# Side-chain changes in a minibinder against an ArsR-family regulator

Target, an ArsR-family transcriptional regulator from Thermodesulfobacteriota: MRAFIRVMKALSDPGRVKILKMLEHKSMCVCEIQSALKLAQPTVSKHLKTLEDAGLVTCRKQGLWVNYHLNETRENPYAAALLENLGDWLGDDPEVRGLLERLPHIRREDICRKS

Starting design, an 81-residue minibinder: MSEEELTPEQREERREIRRVIKKILRQFKRRIKRARREGKSPEEIAQLKRHAKEFVDMAKLLLKKAGISFEEFKEIIEELQ

Predicted complex (target, then binder):
Amino acid sequence: MRAFIRVMKALSDPGRVKILKMLEHKSMCVCEIQSALKLAQPTVSKHLKTLEDAGLVTCRKQGLWVNYHLNETRENPYAAALLENLGDWLGDDPEVRGLLERLPHIRREDICRKS
Amino acid sequence: MSEEELTPEQREERREIRRVIKKILRQFKRRIKRARREGKSPEEIAQLKRHAKEFVDMAKLLLKKAGISFEEFKEIIEELQ
């Protein structure tokens, strides 16, 4: 049952729910998530750690980037059940819809490029 | 599942689940109350209520997956409304 509690705690923060909704549509690195939510890197990293510990997200290195995506394993059955139903949640929420409309315009080359 | 079939560990887990859900729901209630006090728009308050409702729907789905009756938490969830 610790797995149940981890999922519930992960969902208590609107920012973490928004991360899940974005990852339904594309994999993202930390700086893309920072740009989308206008959050500091330590905050995003902590959110991702909480989501990962709950079994909701995982990451994979692809080239130079660590990309986060929804966890496709079913090791945590409560996380799996949530992810199967995630598409039905907040689909009509204007804030979430606005966020998802911005996703195609968030490019790591534009955000993570340093002079 | 009836409570007679629960182990001591399962009973303690149900108590902790109840505490965690109640704590989160009270946090939503406080956020909505603060938003009203601060003069937030009706739309901003509706967004907070939608998030709280979605949390309740998520909790209900996961309680069913865990074999825990929603009836155990009905009073706690109604405090939100």
């Amino acid at each position: 049952m610790r797995a149940f509690i981890r999922v519930m705690k992960a969902l208590s923060d609107p920012g973490r729910v928004k991360i899940l909704k974005m990852l339904e549509h594309k994999s993202m690195c930390v700086c893309e998530i920072q740009s989308a939510l206008k959050l500091a890197q330590p905050t995003v990293s902590k959110h991702l750690k909480t989501l990962e510990d709950a079994g909701l997200v995982t990451c994979r290195k692809q080239g130079l980037w660590v990309n986060y995506h929804l966890n496709e394993t079913r090791e945590n059955p409560y996380a799996a059940a949530l992810l199967e139903n995630l598409g039905d949640w907040l689909g009509d929420d204007p804030e979430v819809r606005g966020l998802l409309e911005r996703l195609p315009h968030i490019r790591r080359e534009d955000i993570c490029r340093k002079s | 599942m009836s409570e007679e079939e629960l182990t001591p560990e399962q009973r303690e887990e149900r108590r902790e689940i109840r505490r965690v859900i109640k704590k989160i729901l009270r946090q939503f209630k406080r956020r909505i109350k603060r938003a009203r006090r601060e003069g937030k728009s009706p739309e901003e308050i509706a967004q907070l209520k939608r998030h709280a409702k979605e949390f309740v729907d998520m909790a209900k789905l996961l309680l069913k997956k865990a074999g825990i009756s929603f009836e155990e938490f009905k009073e706690i969830i109604e405090e939100l409304q």

The site was a largely helical surface combining nonpolar target residues, including F4, I5, M8, L11, P14 and Y78, with a loop carrying W89, L90 and D93. The binder's first helix lay along the target's N-terminal stretch, while its second also reached Y78 and the loop.

All structures and binding outcomes here were predicted by computation, not measured in an assay. Each mutant was compared with the template, the best design up to that point.

## Mutant 1

K was changed to M at position 65, in the second helix, where lysine lay against target Y78 and A81. Predicted affinity increased, and this became the template. Methionine kept both contacts and added target P77, while binder I21 reached target F4. A long, uncharged side chain probably suited this nonpolar patch better.

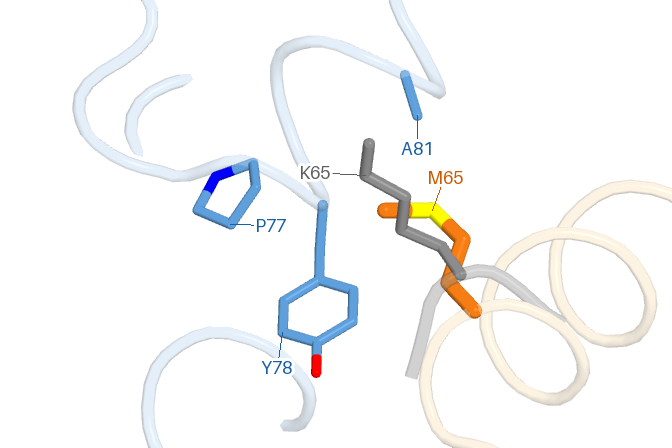
K to M at position 65 near target P77, Y78 and A81, with the old side chain gray, the new one orange and target residues blue. Only one of the repeated predictions is pictured each time, with dashes for its possible hydrogen bonds; some don't hold up in repeat predictions, and the text doesn't count them.

## Mutant 2

F became Y at position 28, a first-helix residue that only grazed target S12. The ranking hardly moved, and the template stayed. Tyrosine settled against S12, apparently to little benefit.

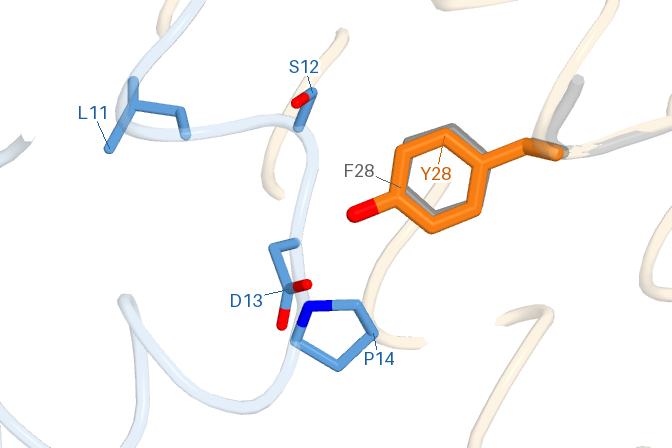
F to Y at position 28, with target L11, S12, D13 and P14.

## Mutant 3

The change was L to F at position 61, where the second helix met target N85 and W89. It was predicted to be harmless but no improvement, and was dropped. The ring additionally touched target A81, suggesting spare room but little reward for filling it.

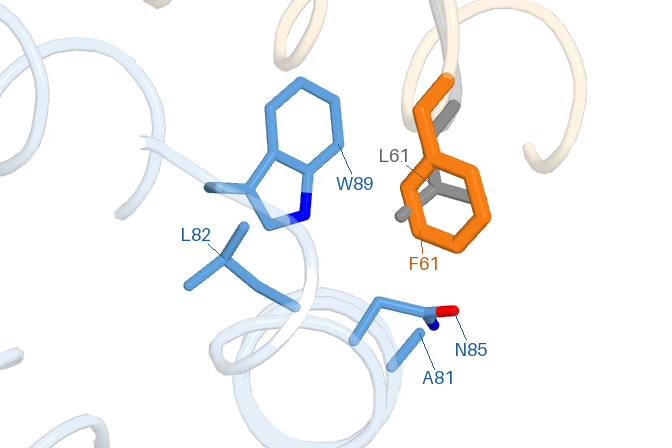
L to F at position 61, with target A81, L82, N85 and W89.

## Mutant 4

E to R at position 16 was combined with F to Y at position 28. These first-helix residues had rested on target I5 and brushed S12, respectively. The mutant ranked level with the template and was set aside. Arginine kept the I5 contact, and tyrosine hydrogen-bonded to the backbone of target L11. Reversing the charge at 16 seemed tolerated.

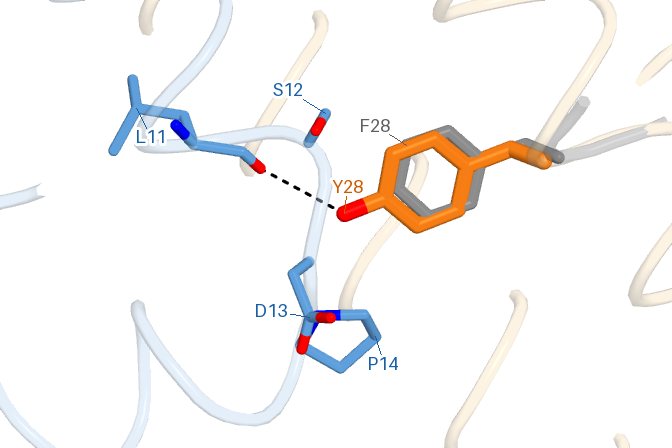
F to Y at position 28, with target L11 through P14.

## Mutant 5

Q became A at position 47, and A became Y at position 66. At opposite ends of the second helix, Q47 had touched target E95, and A66 target M1, F4 and Y78. The pair came out behind in the prediction and was discarded. A47 scarcely reached E95, and Y66 lost F4. Either shortening the glutamine or crowding the small alanine's site could have been responsible.

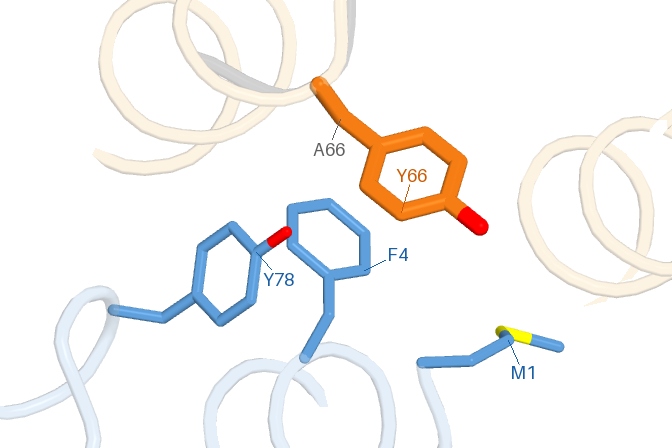
A to Y at position 66, with target M1, F4 and Y78.

## Mutant 6

E was changed to S at position 43, where the second helix skimmed target P94. Predicted affinity was essentially unchanged, so the template stood. Serine made no lasting contact, consistent with a peripheral position, although binder Q47 gained a hydrogen bond to target E95.

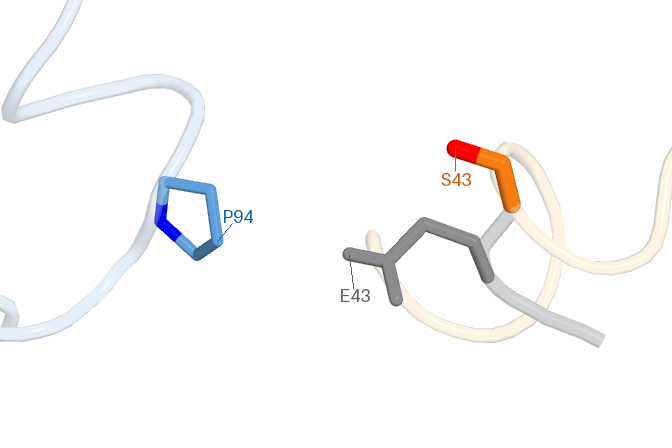
E to S at position 43, with target P94.

## Mutant 7

I to F at position 17 replaced a first-helix residue nestled against target M1, F4 and I5. The model judged this mutant less likely to bind, and isoleucine was retained. The ring lost I5, suggesting that a branched aliphatic shape fitted better than a flat aromatic one.

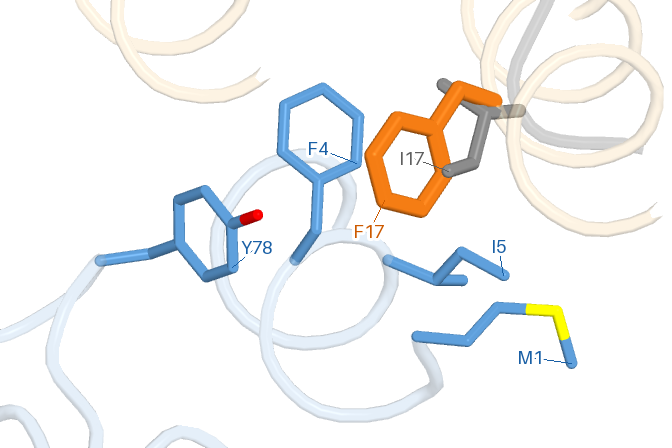
I to F at position 17, with target M1, F4, I5 and Y78.

## Mutant 8

R became K at position 50, where the second helix formed a salt bridge with target D93. The change was predicted to be harmful and was not kept. Lysine only grazed target L90, D92 and D93, and binder A66 lost target F4. Positive charge alone seemed insufficient without arginine's reach and broad guanidinium group.

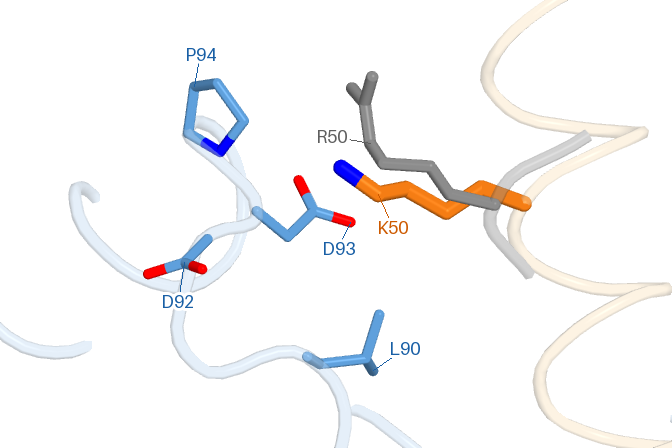
R to K at position 50, with target L90, D92, D93 and P94.

## Mutant 9

D was changed to K at position 57, a second-helix residue without stable target contact. The mutant ranked higher and became the template. Lysine came just within reach of target D88, while binder R50 and M58 gained packing against target D93 and N85. Replacing a negative charge with a positive one near the acidic loop plausibly helped, even without a salt bridge.

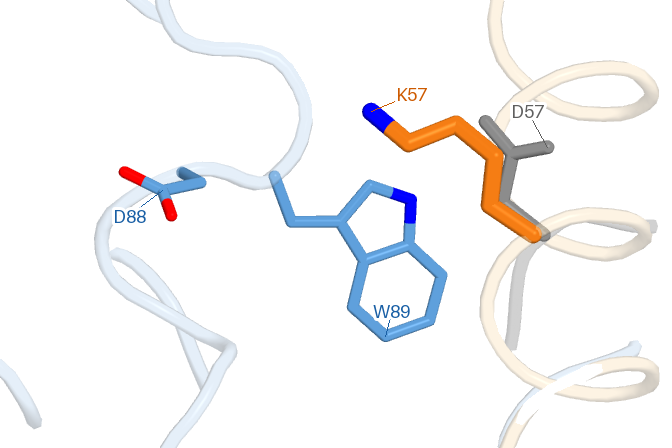
D to K at position 57, with target D88 and W89.

## Mutant 10

Q to Y at position 47 accompanied M to F at position 65. Glutamine had hydrogen-bonded to target E95, and methionine had covered P77, Y78 and A81. The prediction showed a tie, and neither change was adopted. Tyrosine bonded to the target P14 backbone and spread across K18, L90, D93 and E95, whereas phenylalanine lost P77. Gains and losses may have cancelled.

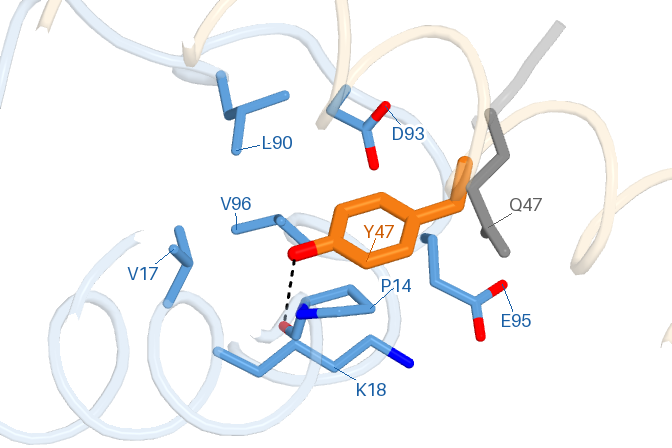
Q to Y at position 47, with target residues including P14, K18, L90 and E95.

## Mutant 11

E became D at position 54, and M became S at position 65. The old side chains had lain on target W89 and L90, and on P77, Y78 and A81, respectively. Predicted affinity decreased sharply, and the template was kept. Aspartate bonded to the L90 backbone but lost W89, and serine barely reached Y78. Binder I17, I21 and M58 also lost contacts. Reduced nonpolar coverage was a likely cause, though neither change was isolated.

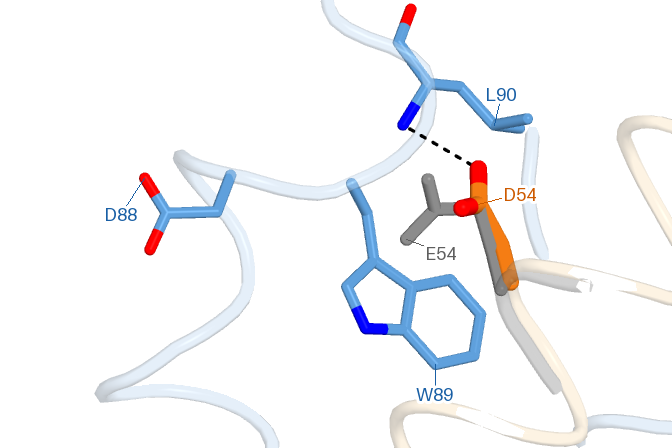
E to D at position 54, with target D88, W89 and L90.

## Mutant 12

H to F at position 51 was paired with M to A at position 58, both in the second helix. Histidine had bonded to the target L11 backbone and touched D13 and P14; methionine had contacted target L82, N85 and W89. This mutant came out ahead in the prediction and became the template. F51 packed against target P14, V17, K18 and L90, while A58 kept only W89. The ring's nonpolar fit may have outweighed the lost contacts, but the smaller alanine could also have contributed.

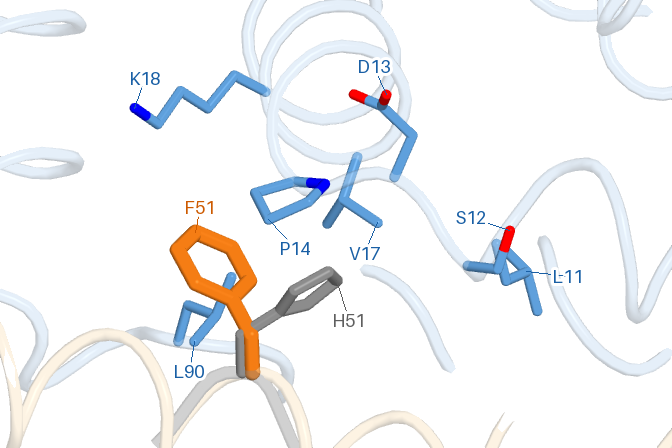
H to F at position 51, with target residues including P14, V17, K18 and L90.

## Mutant 13

F became K at position 55, and L became F at position 61. In the second helix, F55 had rested on target M8 and L11, and L61 on A81. The mutant was much less likely to bind, by the model, and was discarded. No reliable bound arrangement emerged. Since F61 had been tolerated on an earlier template, burying a charge at 55 was the likelier cause.

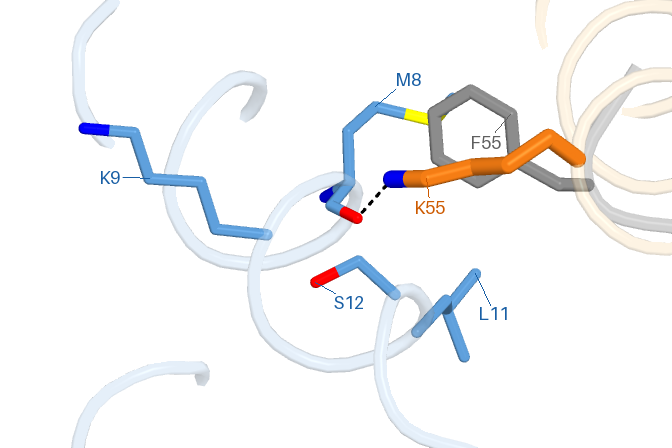
F to K at position 55, with target M8, K9, L11 and S12.

## Mutant 14

F was changed to Q at position 55, again replacing the ring on target M8 and L11. The mutant ranked lower, so phenylalanine stayed. Glutamine touched L11 and bonded to its backbone but lost M8, as did binder I21. A hydrogen bond apparently could not replace the hydrophobic packing.

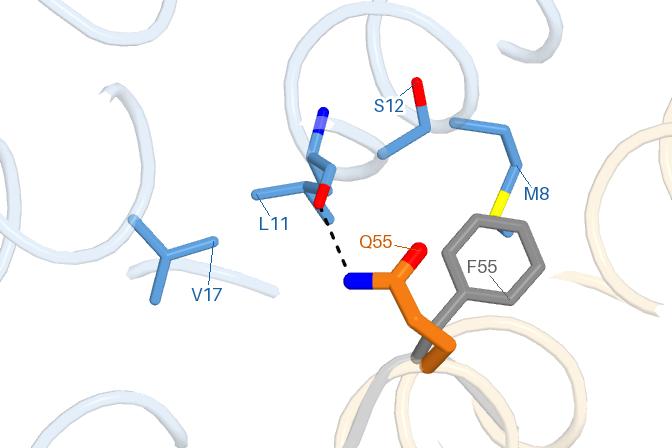
F to Q at position 55, with target M8, L11, S12 and V17.

## Mutant 15

I to V at position 21 trimmed a first-helix residue touching target F4 and M8. The change was predicted to be harmless, without displacing the template. Valine kept both contacts, so the extra carbon seemed dispensable.

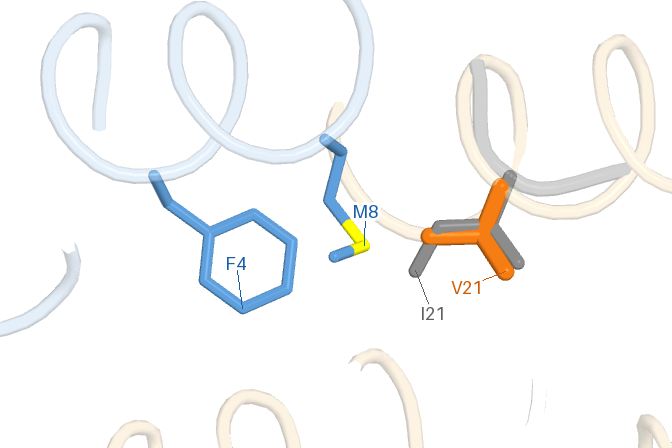
I to V at position 21, with target F4 and M8.

## Mutant 16

E became Q at position 16, and L became I at position 62. Glutamate had touched target I5, while the second-helix leucine sat among target F4, V7, M8 and Y78. The pair fell far behind in the prediction and was dropped. Glutamine made only glancing contacts, and isoleucine exchanged V7 for L82. Given the earlier tolerance of R16, altered branching at 62 was the more plausible, though unproven, cause.

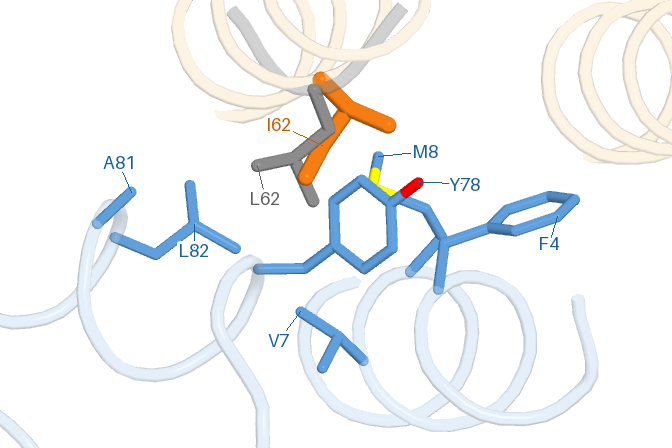
L to I at position 62, with target F4, V7, M8, Y78, A81 and L82.

## Mutant 17

L was changed to W at position 62, within the same pocket of target F4, V7, M8 and Y78. Predicted affinity decreased steeply, and leucine was retained. Tryptophan added target L11, L82 and a hydrogen bond to the Y78 backbone, but binder Q47, F51 and L63 each lost contact with a target neighbor. The bulky ring may have shifted the whole helix.

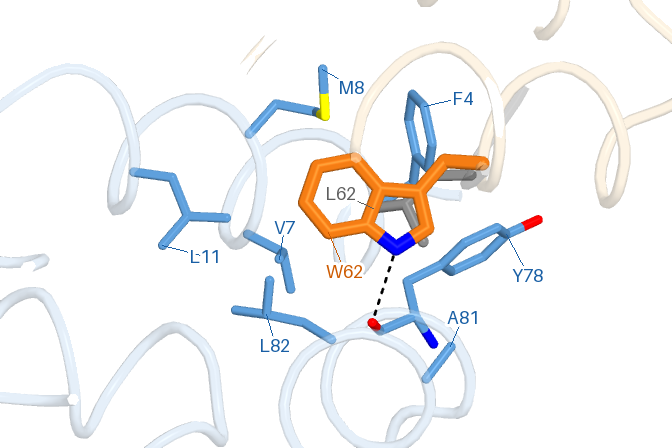
L to W at position 62, with target residues including F4, M8, L11, Y78 and L82.

## Mutant 18

R to H at position 14 was combined with E to A at position 54. The first-helix arginine had no persistent target contact; glutamate touched target W89 and L90 and bonded to the L90 backbone. The pair was predicted to be helpful and became the template. Histidine grazed target M1, and alanine kept only its packing on L90. The contacts did not explain the gain, although removing an acid beside the acidic loop may have helped.

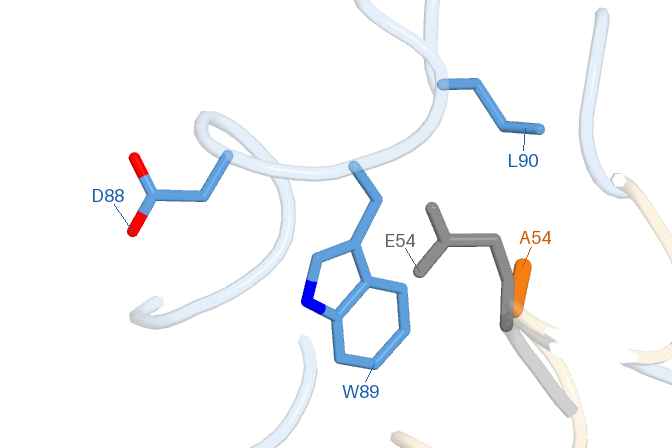
E to A at position 54, with target D88, W89 and L90.

## Mutant 19

F became Y at position 28, and I became V at position 45. F28 had rested on target S12, while I45, in the second helix, had no consistent target contact. The ranking was about the same, and the template stood. Tyrosine again bonded to the target L11 backbone without evident benefit, and valine stayed out of the interface.

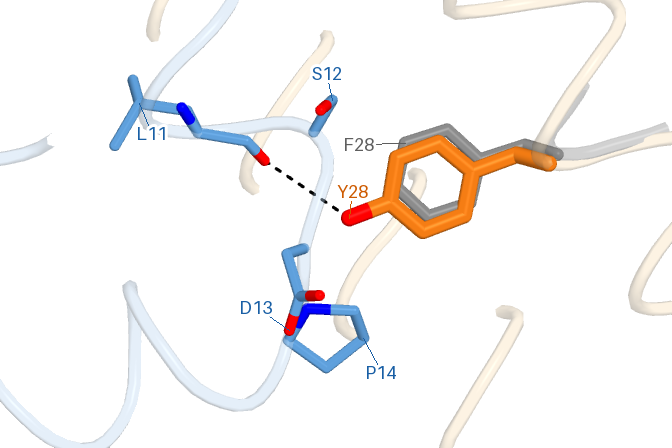
F to Y at position 28, beside target L11, S12, D13 and P14.

## Final design

Mutant 18 was the best overall, with a confidently modelled interface and a far higher predicted ranking than the start. It carried H14, F51, A54, K57, A58 and M65.

Final sequence: MSEEELTPEQREEHREIRRVIKKILRQFKRRIKRARREGKSPEEIAQLKRFAKAFVKAAKLLLKMAGISFEEFKEIIEELQ

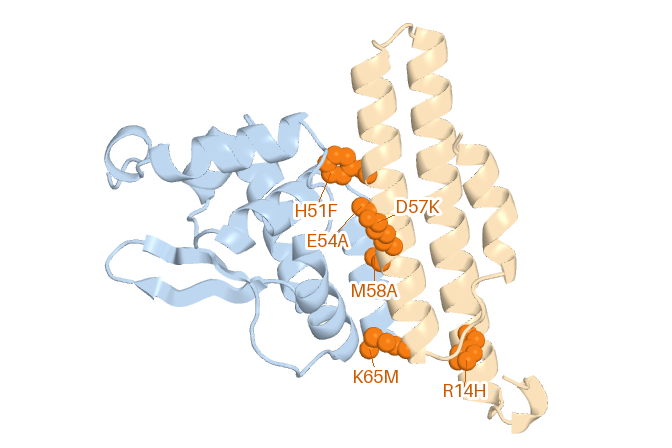
The final complex, with the target pale blue, the binder pale orange and changed side chains as orange spheres.

## What the target wanted from a binder

The predictions favored well-fitted nonpolar side chains at the center: binder I17 against target M1, F4 and I5; F55 against M8 and L11; L62 among F4, V7, M8 and Y78; and M65 over P77, Y78 and A81. Near the acidic loop, they favored binder R50 for its salt bridge to target D93, and lysine over aspartate at 57. F51 against target P14 and V17, and alanines at 54 and 58, were favored only as parts of paired changes.

The predictions argued against a larger ring at 17 or 62, polar residues at 55 and lysine at 50. With less certainty, because these changes came in pairs, they also disfavored I62, S65, D54, A47 and Y66. Added contacts or hydrogen bonds did not reliably raise predicted affinity; shape and chemical match seemed to matter more.